Antibody Fv substitutions at the surface of a Nostocaceae DUF6888 protein

The surface that the antibody covered on its target, a DUF6888 domain-containing protein from Nostocaceae, combined one face of a helix with nearby strands and loops running out to the C-terminus. It mixed aliphatic and aromatic side chains with polar and charged ones. All structures were predicted, and every binding outcome was computed from their interfaces rather than measured.

Target sequence: MMYFIPVHTALVFMYPHPNIPTQEQALKFFLVCVDLSNLLLTIELVRLDARTNQIYILASKDIEILIYPNGYVRIL

Starting Fv: VH: QVQLVQSGAEVKKPGSSVKVSCKASGGTFSNYDIHWVRQAPGQGLEWMGIIIPEFGIPYYNQRFKGRVTITADESTSTAYMELSSLRSEDTAVYYCAREDIFSYEVLGLDVWGQGTLVTVSS VL: DIVMTQTPLSLSVTPGQPASISCRSSQSFLGYSGDSNVHWYLQKPGQSPQLLIYEVSNRFSGVPDRFSGSGSGTDFTLKISRVEAEDVGVYYCMQGLKLPPTFGQGTKLEIK

The predicted pose of the binder on its target:
Amino acid sequence: MMYFIPVHTALVFMYPHPNIPTQEQALKFFLVCVDLSNLLLTIELVRLDARTNQIYILASKDIEILIYPNGYVRIL
Amino acid sequence: QVQLVQSGAEVKKPGSSVKVSCKASGGTFSNYDIHWVRQAPGQGLEWMGIIIPEFGIPYYNQRFKGRVTITADESTSTAYMELSSLRSEDTAVYYCAREDIFSYEVLGLDVWGQGTLVTVSS
Amino acid sequence: DIVMTQTPLSLSVTPGQPASISCRSSQSFLGYSGDSNVHWYLQKPGQSPQLLIYEVSNRFSGVPDRFSGSGSGTDFTLKISRVEAEDVGVYYCMQGLKLPPTFGQGTKLEIK
Repeated sequence: MMYFIPVHTALVFMYPHPNIPTQEQALKFFLVCVDLSNLLLTIELVRLDARTNQIYILASKDIEILIYPNGYVRIL
Repeated sequence: QVQLVQSGAEVKKPGSSVKVSCKASGGTFSNYDIHWVRQAPGQGLEWMGIIIPEFGIPYYNQRFKGRVTITADESTSTAYMELSSLRSEDTAVYYCAREDIFSYEVLGLDVWGQGTLVTVSS
Repeated sequence: DIVMTQTPLSLSVTPGQPASISCRSSQSFLGYSGDSNVHWYLQKPGQSPQLLIYEVSNRFSGVPDRFSGSGSGTDFTLKISRVEAEDVGVYYCMQGLKLPPTFGQGTKLEIK
């Protein structure tokens, strides 16, 4: 069965749902995980912050990565 | 259209403090990371710090260690940068600039304030 | 901190001729997730910096198509296909991935 519901990006703006990652965040999270795996780094913690909608990743005890709702990546 | 309007030029004595304001109009202020960047006369751009939305959590360039305080007031859509223990080397134009962390069209510092000249002299 | 090194630091160009500015980072960025976090700014005389190119190669709104960006890994390039008088100013590359964000030293473009 098929349904034609708008992409979740529109739903995020109309229904501010703080615990659902955006499409851009989900894609970028996968790419970050690929990059960490290629570098043989461990992922120790992953959180989606309910207040900021940022994904937080702690890798190898000291690498802190943020992924913003628009998919922008920042290393702290 | 989003604009960042900064407070006016200041002349300060060494050892004092300066607090520069940056008021956003247009858009949704809580979506913005506000960066502070300075430029000494004839020099390049030097990043000072950022304030991250929702909790007013700042991150500072360690070069300014303990001298920079960045805050934001969401109710007035205004960010502030305070630089203490001023020295003559702090003479510069101070800019605020925003990133919209909810923009799907553009990344980077797409809106800049007009700059605030701070002159530190005896 | 990641150092962004620009070359040349100064460039004098005859109107209508091309220009190319290079930016090299002191570290590679994360591969698939991080390579795109390099931006270019122009500061015209007496003005605030303005965004030209974001994420390596995307022109910001209103930027003429004679400007283009490219690069990957540690090497990034801004090209102007035909320099015009309004292009005068200082060009900065910037990495925004690793805090603290860092700018290149700037490249001053002048007209001959």

Residues were numbered sequentially along each chain, not by an antibody scheme. Each step was made on the incumbent, the best design up to that point.

Step 1 made the substitution light-chain Leu97→Met in CDR-L3, and predicted affinity held level. Both side chains rested against target Val73 and Ile75, and both residues kept a backbone-to-backbone hydrogen bond with Ile75. Methionine apparently filled the same hydrophobic role as leucine. Elsewhere, heavy-chain Glu54 lost contact with target Thr52. The starting design remained the incumbent.

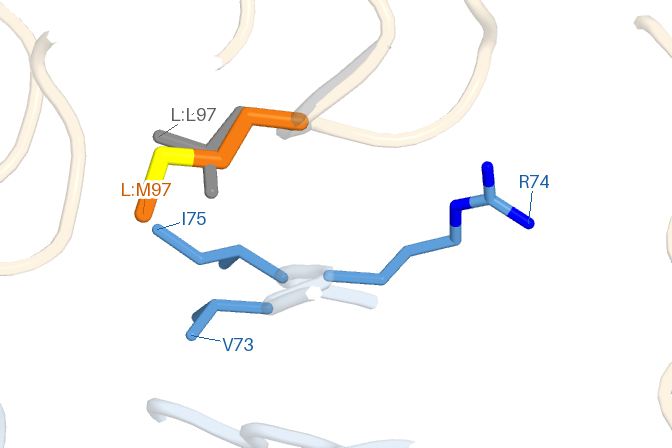
Light-chain Leu97→Met is shown with the old side chain in gray, the new one in orange and target Val73, Arg74 and Ile75 in blue. Only one of the repeated predictions is pictured each time, with dashes for its possible hydrogen bonds; the text goes by what most predictions agree on, which may be fewer bonds.

Step 2 combined heavy-chain Phe55→Tyr + light-chain Leu30→Phe + light-chain Lys98→Gln. Predicted affinity rose, and this became the incumbent. Heavy-chain residue 55 in CDR-H2 still lay against target Arg51 and Thr52, and light-chain residue 98 against target Ile75. In CDR-L1, Phe30 kept the leucine's contact with target Ile75 but exchanged Asp35 for Leu39, while neighboring Gly31 lost its backbone hydrogen bond to target Asp35. A more hydrophobic setting for the ring may have helped, but no substitution was isolated.

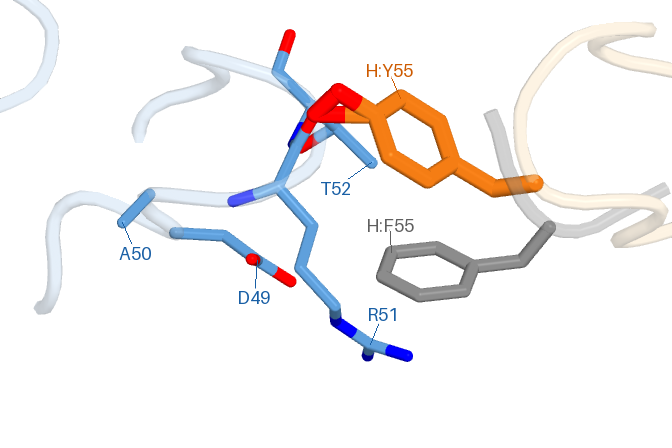
Heavy-chain Phe55→Tyr is shown beside target Asp49, Ala50, Arg51 and Thr52.

With heavy-chain Ile101→Met in step 3, predicted affinity rose. This CDR-H3 residue kept its backbone hydrogen bonds to target Asn70 and its contact with Tyr68, and now also reached target Tyr72. The longer, unbranched side chain probably helped by spanning both aromatic rings. Methionine was carried forward.

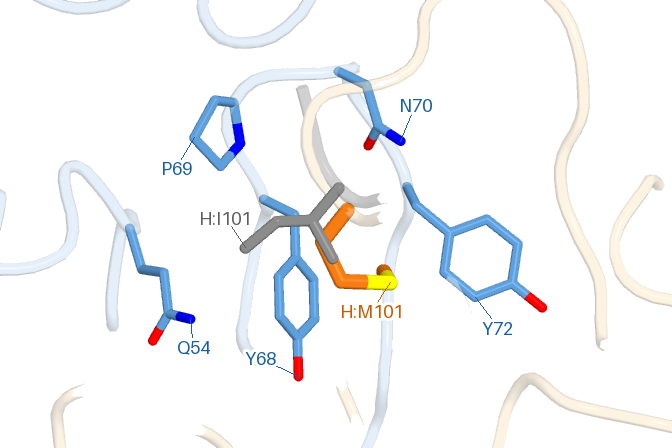
Heavy-chain Ile101→Met is shown with target Tyr68, Pro69, Asn70 and Tyr72.

Step 4 tried heavy-chain Asp33→Val + light-chain Asn37→Val + light-chain Gln98→Met, and predicted affinity fell sharply. In the incumbent, Asp33 of CDR-H1 formed a salt bridge with target Arg74 and a hydrogen bond with target Tyr68. Light-chain Asn37 and Gln98 touched target Tyr72 and Ile75, respectively. The variant could not be placed reliably on the target, so its contacts were unknown. Valine's inability to replace the carboxylate was one plausible cause. The incumbent stood.

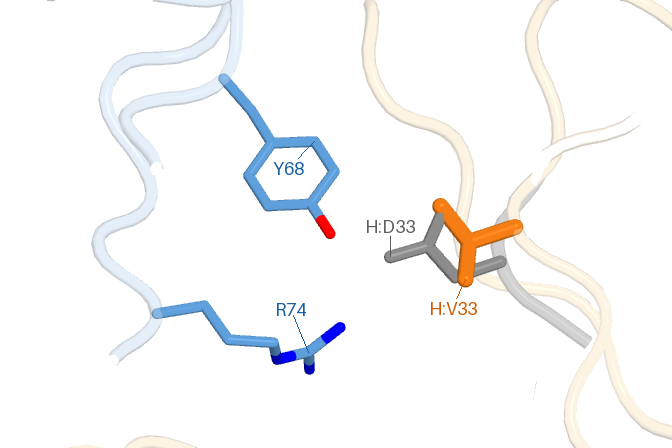
Heavy-chain Asp33→Val is shown with target Tyr68 and Arg74.

Light-chain Leu97→Phe, in step 5, left predicted affinity about where it was. The ring covered target Val73 and Ile75 as leucine had, and the backbone hydrogen bond to Ile75 persisted. The position seemed to accept hydrophobic side chains of different shapes without rewarding extra bulk. The incumbent kept its leucine.

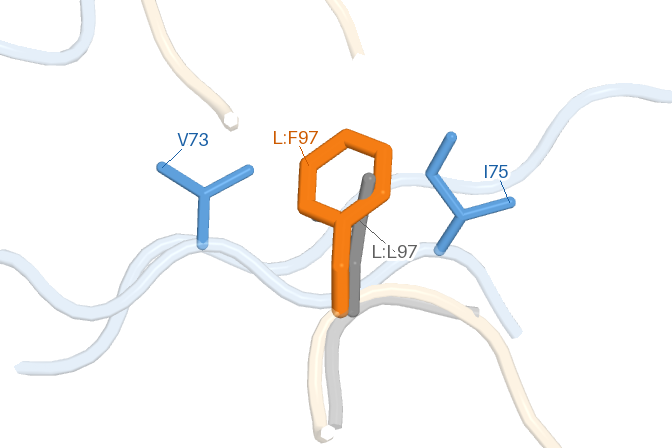
Light-chain Leu97→Phe is shown against target Val73 and Ile75.

In step 6, heavy-chain Ser103→Asn + heavy-chain Leu107→Tyr + light-chain Leu97→Phe raised predicted affinity, and all three entered the incumbent. Heavy-chain residue 103 bonded to target Asn70 through its backbone both before and after, and light-chain Phe97 again reproduced the leucine's contacts. The clearest change was at heavy-chain 107 in CDR-H3. Leucine had touched only target Tyr72, whereas tyrosine also lay against Asn70 and hydrogen-bonded to its backbone. A ring with a polar tip plausibly suited this meeting of loop and strand, although its effect was not separated from the others.

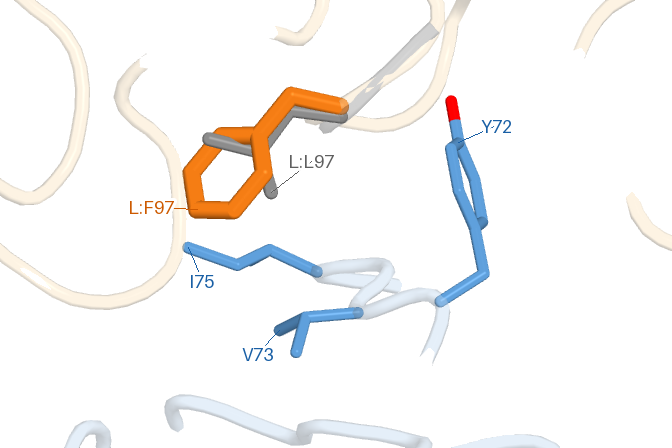
Light-chain Leu97→Phe is shown with target Tyr72, Val73 and Ile75.

Step 7 introduced heavy-chain Tyr55→Asn + heavy-chain Tyr59→Pro + light-chain Leu99→Phe. Predicted affinity fell, and the set was dropped. In CDR-H2, Asn55 replaced glancing contacts with a hydrogen bond to target Gln54, but Pro59 gave up the tyrosine's contact with target Leu76. Light-chain Phe99 kept the contacts with target Arg74 and Leu76 and the backbone bond to Ile75. Elsewhere in the light chain, Gly96 lost its hydrogen bond to target Arg74, while Asn37 gained one to the Val73 backbone. Uncovering the target's terminal leucine, or straining CDR-H2 with proline, may have outweighed the gains.

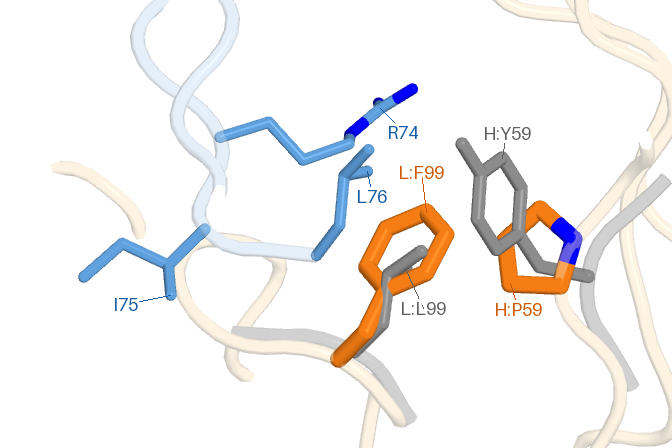
Light-chain Leu99→Phe + heavy-chain Tyr59→Pro are shown around target Arg74, Ile75 and Leu76.

Step 8 was light-chain Asn37→Tyr, which lowered predicted affinity. The CDR-L1 asparagine had simply rested on target Tyr72. Tyrosine kept that contact, extended to target Val73 and hydrogen-bonded to both Lys28 and the Val73 backbone. However, light-chain Gly31 lost its backbone bond to target Asp35, which had reappeared in the incumbent. The added contacts did not explain the fall, though the lost bond suggested that accommodating the ring carried a cost elsewhere in the loop. The incumbent was unchanged.

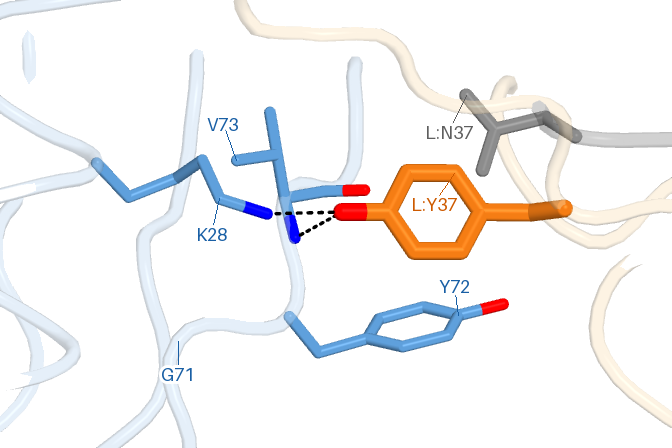
Light-chain Asn37→Tyr is shown with target Lys28, Gly71, Tyr72 and Val73.

The reversion heavy-chain Tyr55→Phe in step 9 made no appreciable difference to predicted affinity. Tyrosine had by then only grazed target Thr52, Gln54, Tyr56 and Leu66, whereas phenylalanine settled against target Arg51. The hydroxyl therefore seemed to contribute little. Tyrosine stayed in the incumbent.

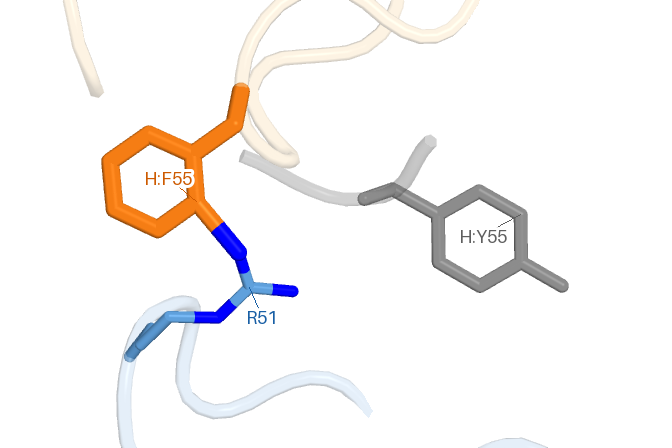
Heavy-chain Tyr55→Phe is shown near target Arg51, with the old binder laid onto the new pose.

Step 10 brought heavy-chain Met101→Ile + heavy-chain Tyr104→Pro + light-chain Gly31→Pro, and a rise in predicted affinity made this the incumbent. Heavy-chain Ile101 touched target Tyr68 and Pro69 instead of Tyr68 and Tyr72, keeping its backbone-to-backbone bond to Asn70. Heavy-chain Pro104 retained contact with target Glu24 but not Pro69 or Asn70. Light-chain Pro31, which has no backbone NH, merely brushed target Asp35 where glycine had bonded to it. Light-chain Asn37 gained a hydrogen bond to the target Val73 backbone, and heavy-chain Asp33 lay less closely against target Tyr68. These changes were mostly losses and did not account for the rise. The prolines may have stiffened their loops in suitable shapes.

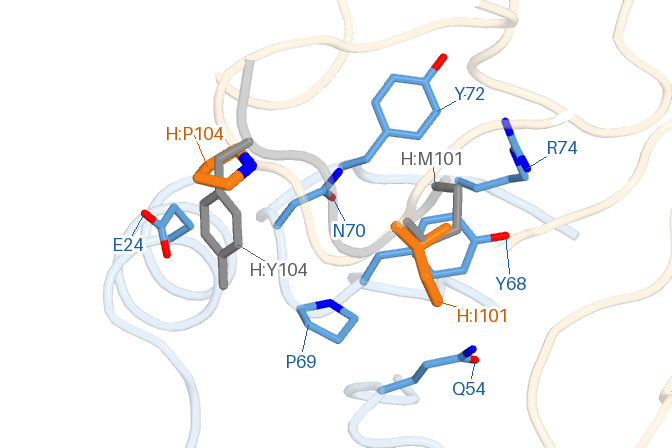
Heavy-chain Met101→Ile + Tyr104→Pro are shown with target Glu24, Tyr68, Pro69, Asn70 and Tyr72.

After heavy-chain Phe102→Tyr in step 11, predicted affinity was essentially unchanged. Either ring at this CDR-H3 position sat on target Pro69, while the contact with target Asn53 changed from packing to a hydrogen bond. Such a bond may do little more than replace one with water. The incumbent kept phenylalanine.

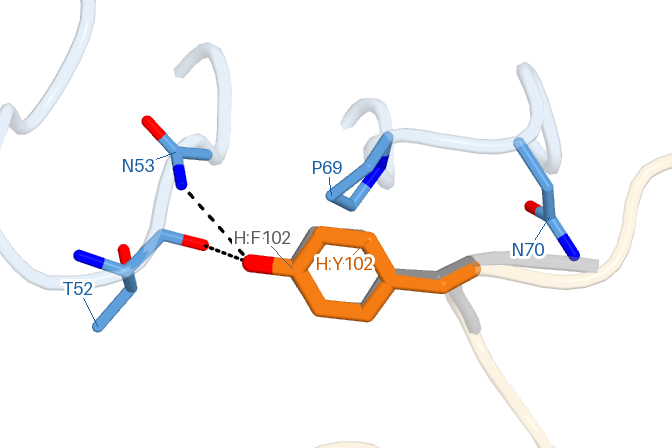
Heavy-chain Phe102→Tyr is shown beside target Thr52, Asn53, Pro69 and Asn70.

Step 12 combined heavy-chain Tyr59→Leu + heavy-chain Ile101→Tyr + light-chain Ser33→Gly. Predicted affinity fell steeply, and none was kept. Ser33 in CDR-L1 had nestled against Leu31 and Val32 of the target helix and bonded to Asp35 through both side chain and backbone. Glycine preserved only the backbone bond. Heavy-chain Leu59 scarcely reached target Leu76, whereas heavy-chain Tyr101 matched the isoleucine's contacts. The losses at the helix and C-terminus were the likelier causes, and new packing of heavy-chain Asp33 against target Tyr68 and light-chain Phe30 against target Ile65 did not compensate.

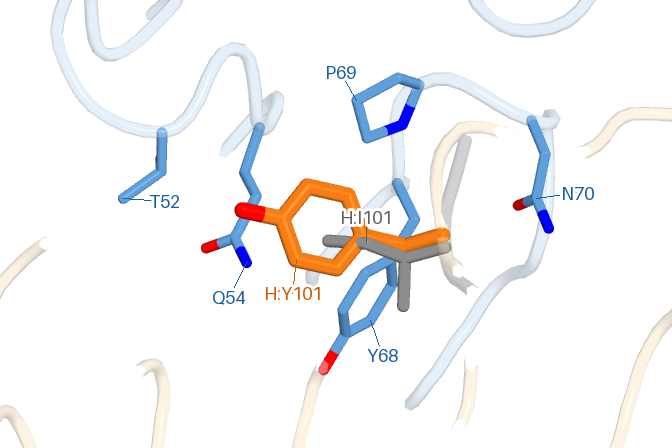
Heavy-chain Ile101→Tyr is shown among target Thr52, Gln54, Tyr68, Pro69 and Asn70.

Heavy-chain Asn103→Ser + heavy-chain Tyr107→Pro + light-chain Tyr32→Asn made up step 13, in which predicted affinity fell. Both heavy-chain positions lost their hydrogen bonds to target Asn70, although Pro107 still touched target Tyr72. Light-chain Asn32 added a side-chain bond to target Asp35 but lost the ring's contact with Val34. Light-chain Phe30 and Pro31 gained contacts with target Ile65 and Asp35, respectively. A looser hold on target Asn70 was a reasonable explanation, with reduced coverage of the helix another. The incumbent remained.

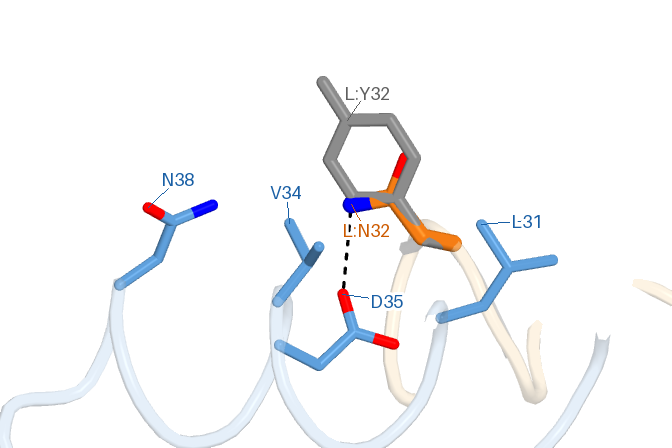
Light-chain Tyr32→Asn is shown with target Leu31, Val34, Asp35 and Asn38.

Step 14 tried heavy-chain Pro104→Thr + heavy-chain Tyr107→Pro + light-chain Ser36→Gly. The result was a fall in predicted affinity, so the incumbent stood. Heavy-chain Thr104 touched target Asn70 as well as Glu24, and light-chain residue 36 had no consistent target contact in either form. Heavy-chain Pro107 again kept only target Tyr72, losing the packing and hydrogen bond at Asn70. This shared loss strengthened the case for tyrosine at 107, though other substitutions accompanied it both times.

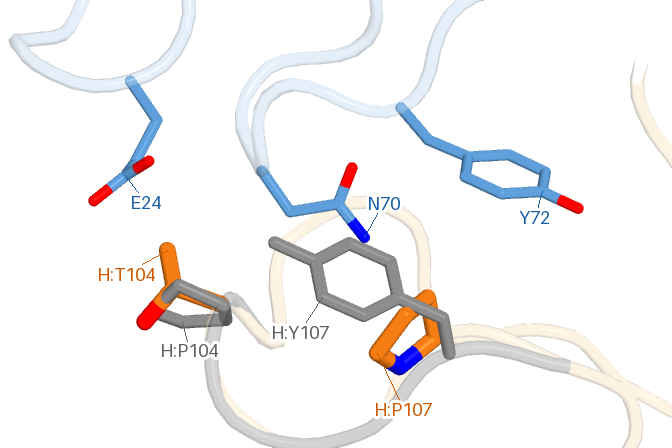
Heavy-chain Tyr107→Pro + Pro104→Thr are shown with target Glu24, Asn70 and Tyr72.

With heavy-chain Tyr55→Asp + heavy-chain Tyr107→Gln + light-chain Ser33→His in step 15, predicted affinity fell a long way. Heavy-chain Asp55 turned a packing contact with target Arg51 into a salt bridge, but also brought its negative charge close to target Asp49. Heavy-chain Gln107 touched target Tyr72 without engaging Asn70. Light-chain His33 lay against target Val32 and Val73, having lost Leu31 and the serine's hydrogen bonds to Asp35. Charge repulsion and the missing bonds could each have contributed. The variant was discarded.

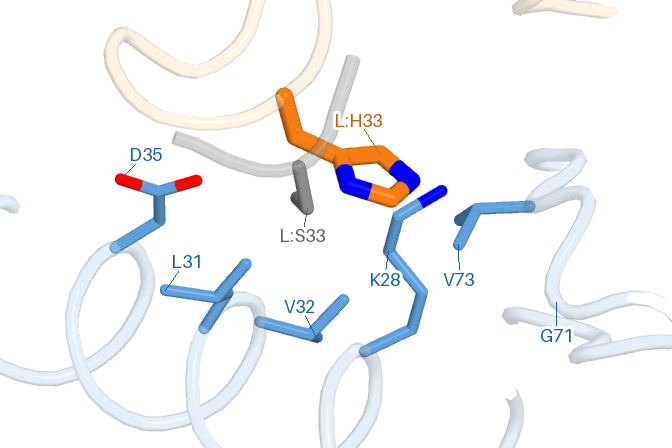
Light-chain Ser33→His is shown with target Lys28, Leu31, Val32, Asp35 and Val73.

Step 16 applied light-chain Asn37→Tyr to the current incumbent. Predicted affinity rose, and the substitution was adopted. Asparagine had touched target Tyr72 and bonded to the Val73 backbone. Tyrosine did both, and added packing against target Val73 and hydrogen bonds to Lys28 and the Gly71 backbone, bridging helix and strand. Heavy-chain Asp33 also regained its packing against target Tyr68. Only the substitutions of step 10 distinguished this background from that of step 8. Possibly the loop containing light-chain Pro31 accommodated the ring better, having no glycine hydrogen bond left to lose.

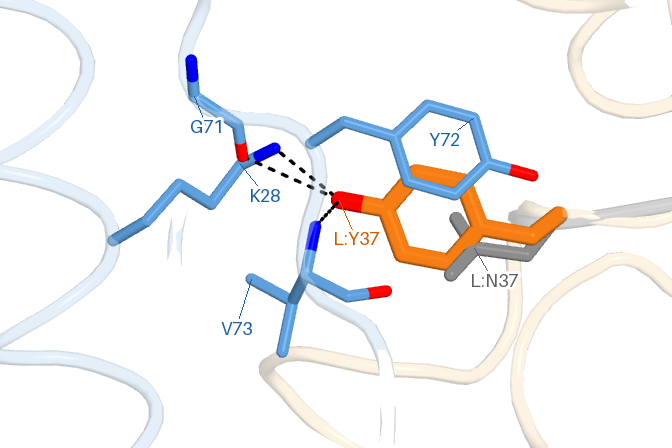
Light-chain Asn37→Tyr is shown beside target Lys28, Gly71, Tyr72 and Val73.

Step 17 made heavy-chain Asp33→Leu + light-chain Tyr37→Met + light-chain His39→Ile, and predicted affinity dropped sharply. Heavy-chain Leu33 still touched target Tyr68 but lost the hydrogen bond to it and the salt bridge to Arg74. Light-chain Met37 retained only packing against target Tyr72, and light-chain Ile39 hardly reached that residue, to which histidine had hydrogen-bonded. Heavy-chain Tyr59 and Ile101 also lost target Leu76 and Pro69, respectively, while heavy-chain Glu99 gained contact with target Tyr72. Hydrophobic side chains apparently could not stand in for this polar network. The incumbent was retained.

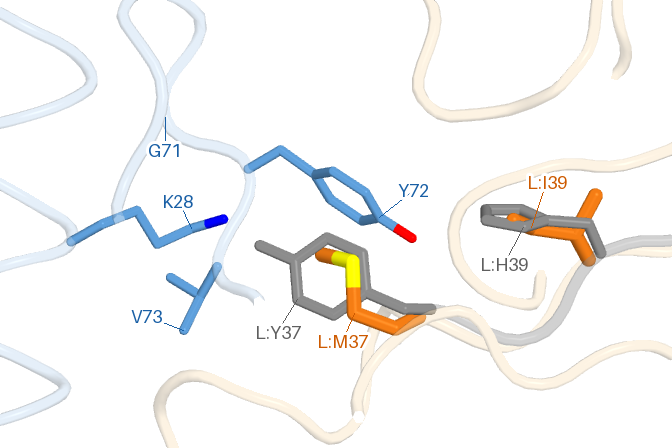
Light-chain Tyr37→Met + His39→Ile are shown with target Lys28, Gly71, Tyr72 and Val73.

The best design overall came from step 16, with a confidently modelled interface and predicted affinity far above that of the start. It carried heavy-chain Phe55→Tyr + Ser103→Asn + Tyr104→Pro + Leu107→Tyr and light-chain Leu30→Phe + Gly31→Pro + Asn37→Tyr + Leu97→Phe + Lys98→Gln.

Final Fv: VH: QVQLVQSGAEVKKPGSSVKVSCKASGGTFSNYDIHWVRQAPGQGLEWMGIIIPEYGIPYYNQRFKGRVTITADESTSTAYMELSSLRSEDTAVYYCAREDIFNPEVYGLDVWGQGTLVTVSS VL: DIVMTQTPLSLSVTPGQPASISCRSSQSFFPYSGDSYVHWYLQKPGQSPQLLIYEVSNRFSGVPDRFSGSGSGTDFTLKISRVEAEDVGVYYCMQGFQLPPTFGQGTKLEIK

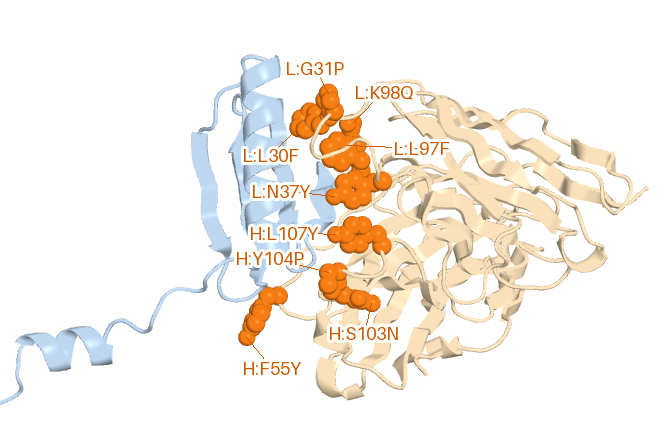
The whole final complex is shown with the target in pale blue, the binder in pale orange and side chains that differ from the start as orange spheres.

The predictions favored a binder with a polar center and hydrophobic contacts around it. At the center, acidic heavy-chain Asp33 and Glu99 paired with target Arg74, and light-chain His39 bonded to target Tyr72. CDR-H3 held target Asn70 through backbone bonds and through Tyr107, whose ring and hydroxyl appeared well suited there. On the helix, the favored designs kept small, hydroxyl-bearing light-chain Ser33 at target Asp35, with aromatic Phe30 and Tyr32 nearby in the same loop. At the target's C-terminus they kept heavy-chain Tyr59 against Leu76, and hydrophobic light-chain residues 97 and 99 with their backbones bonded to Ile75. Light-chain Tyr37 was favored only after light-chain Pro31 and heavy-chain Ile101 and Pro104 were in place together.

The predictions were indifferent among leucine, methionine and phenylalanine at light-chain 97, and between phenylalanine and tyrosine at heavy-chain 55 and 102. They disfavored designs with aliphatic residues at heavy-chain 33 or light-chain 37 and 39, glycine or histidine at light-chain 33, proline or glutamine at heavy-chain 107, proline or leucine at heavy-chain 59, or an acid at heavy-chain 55 near target Asp49, although each of these warnings came from substitutions made in combination.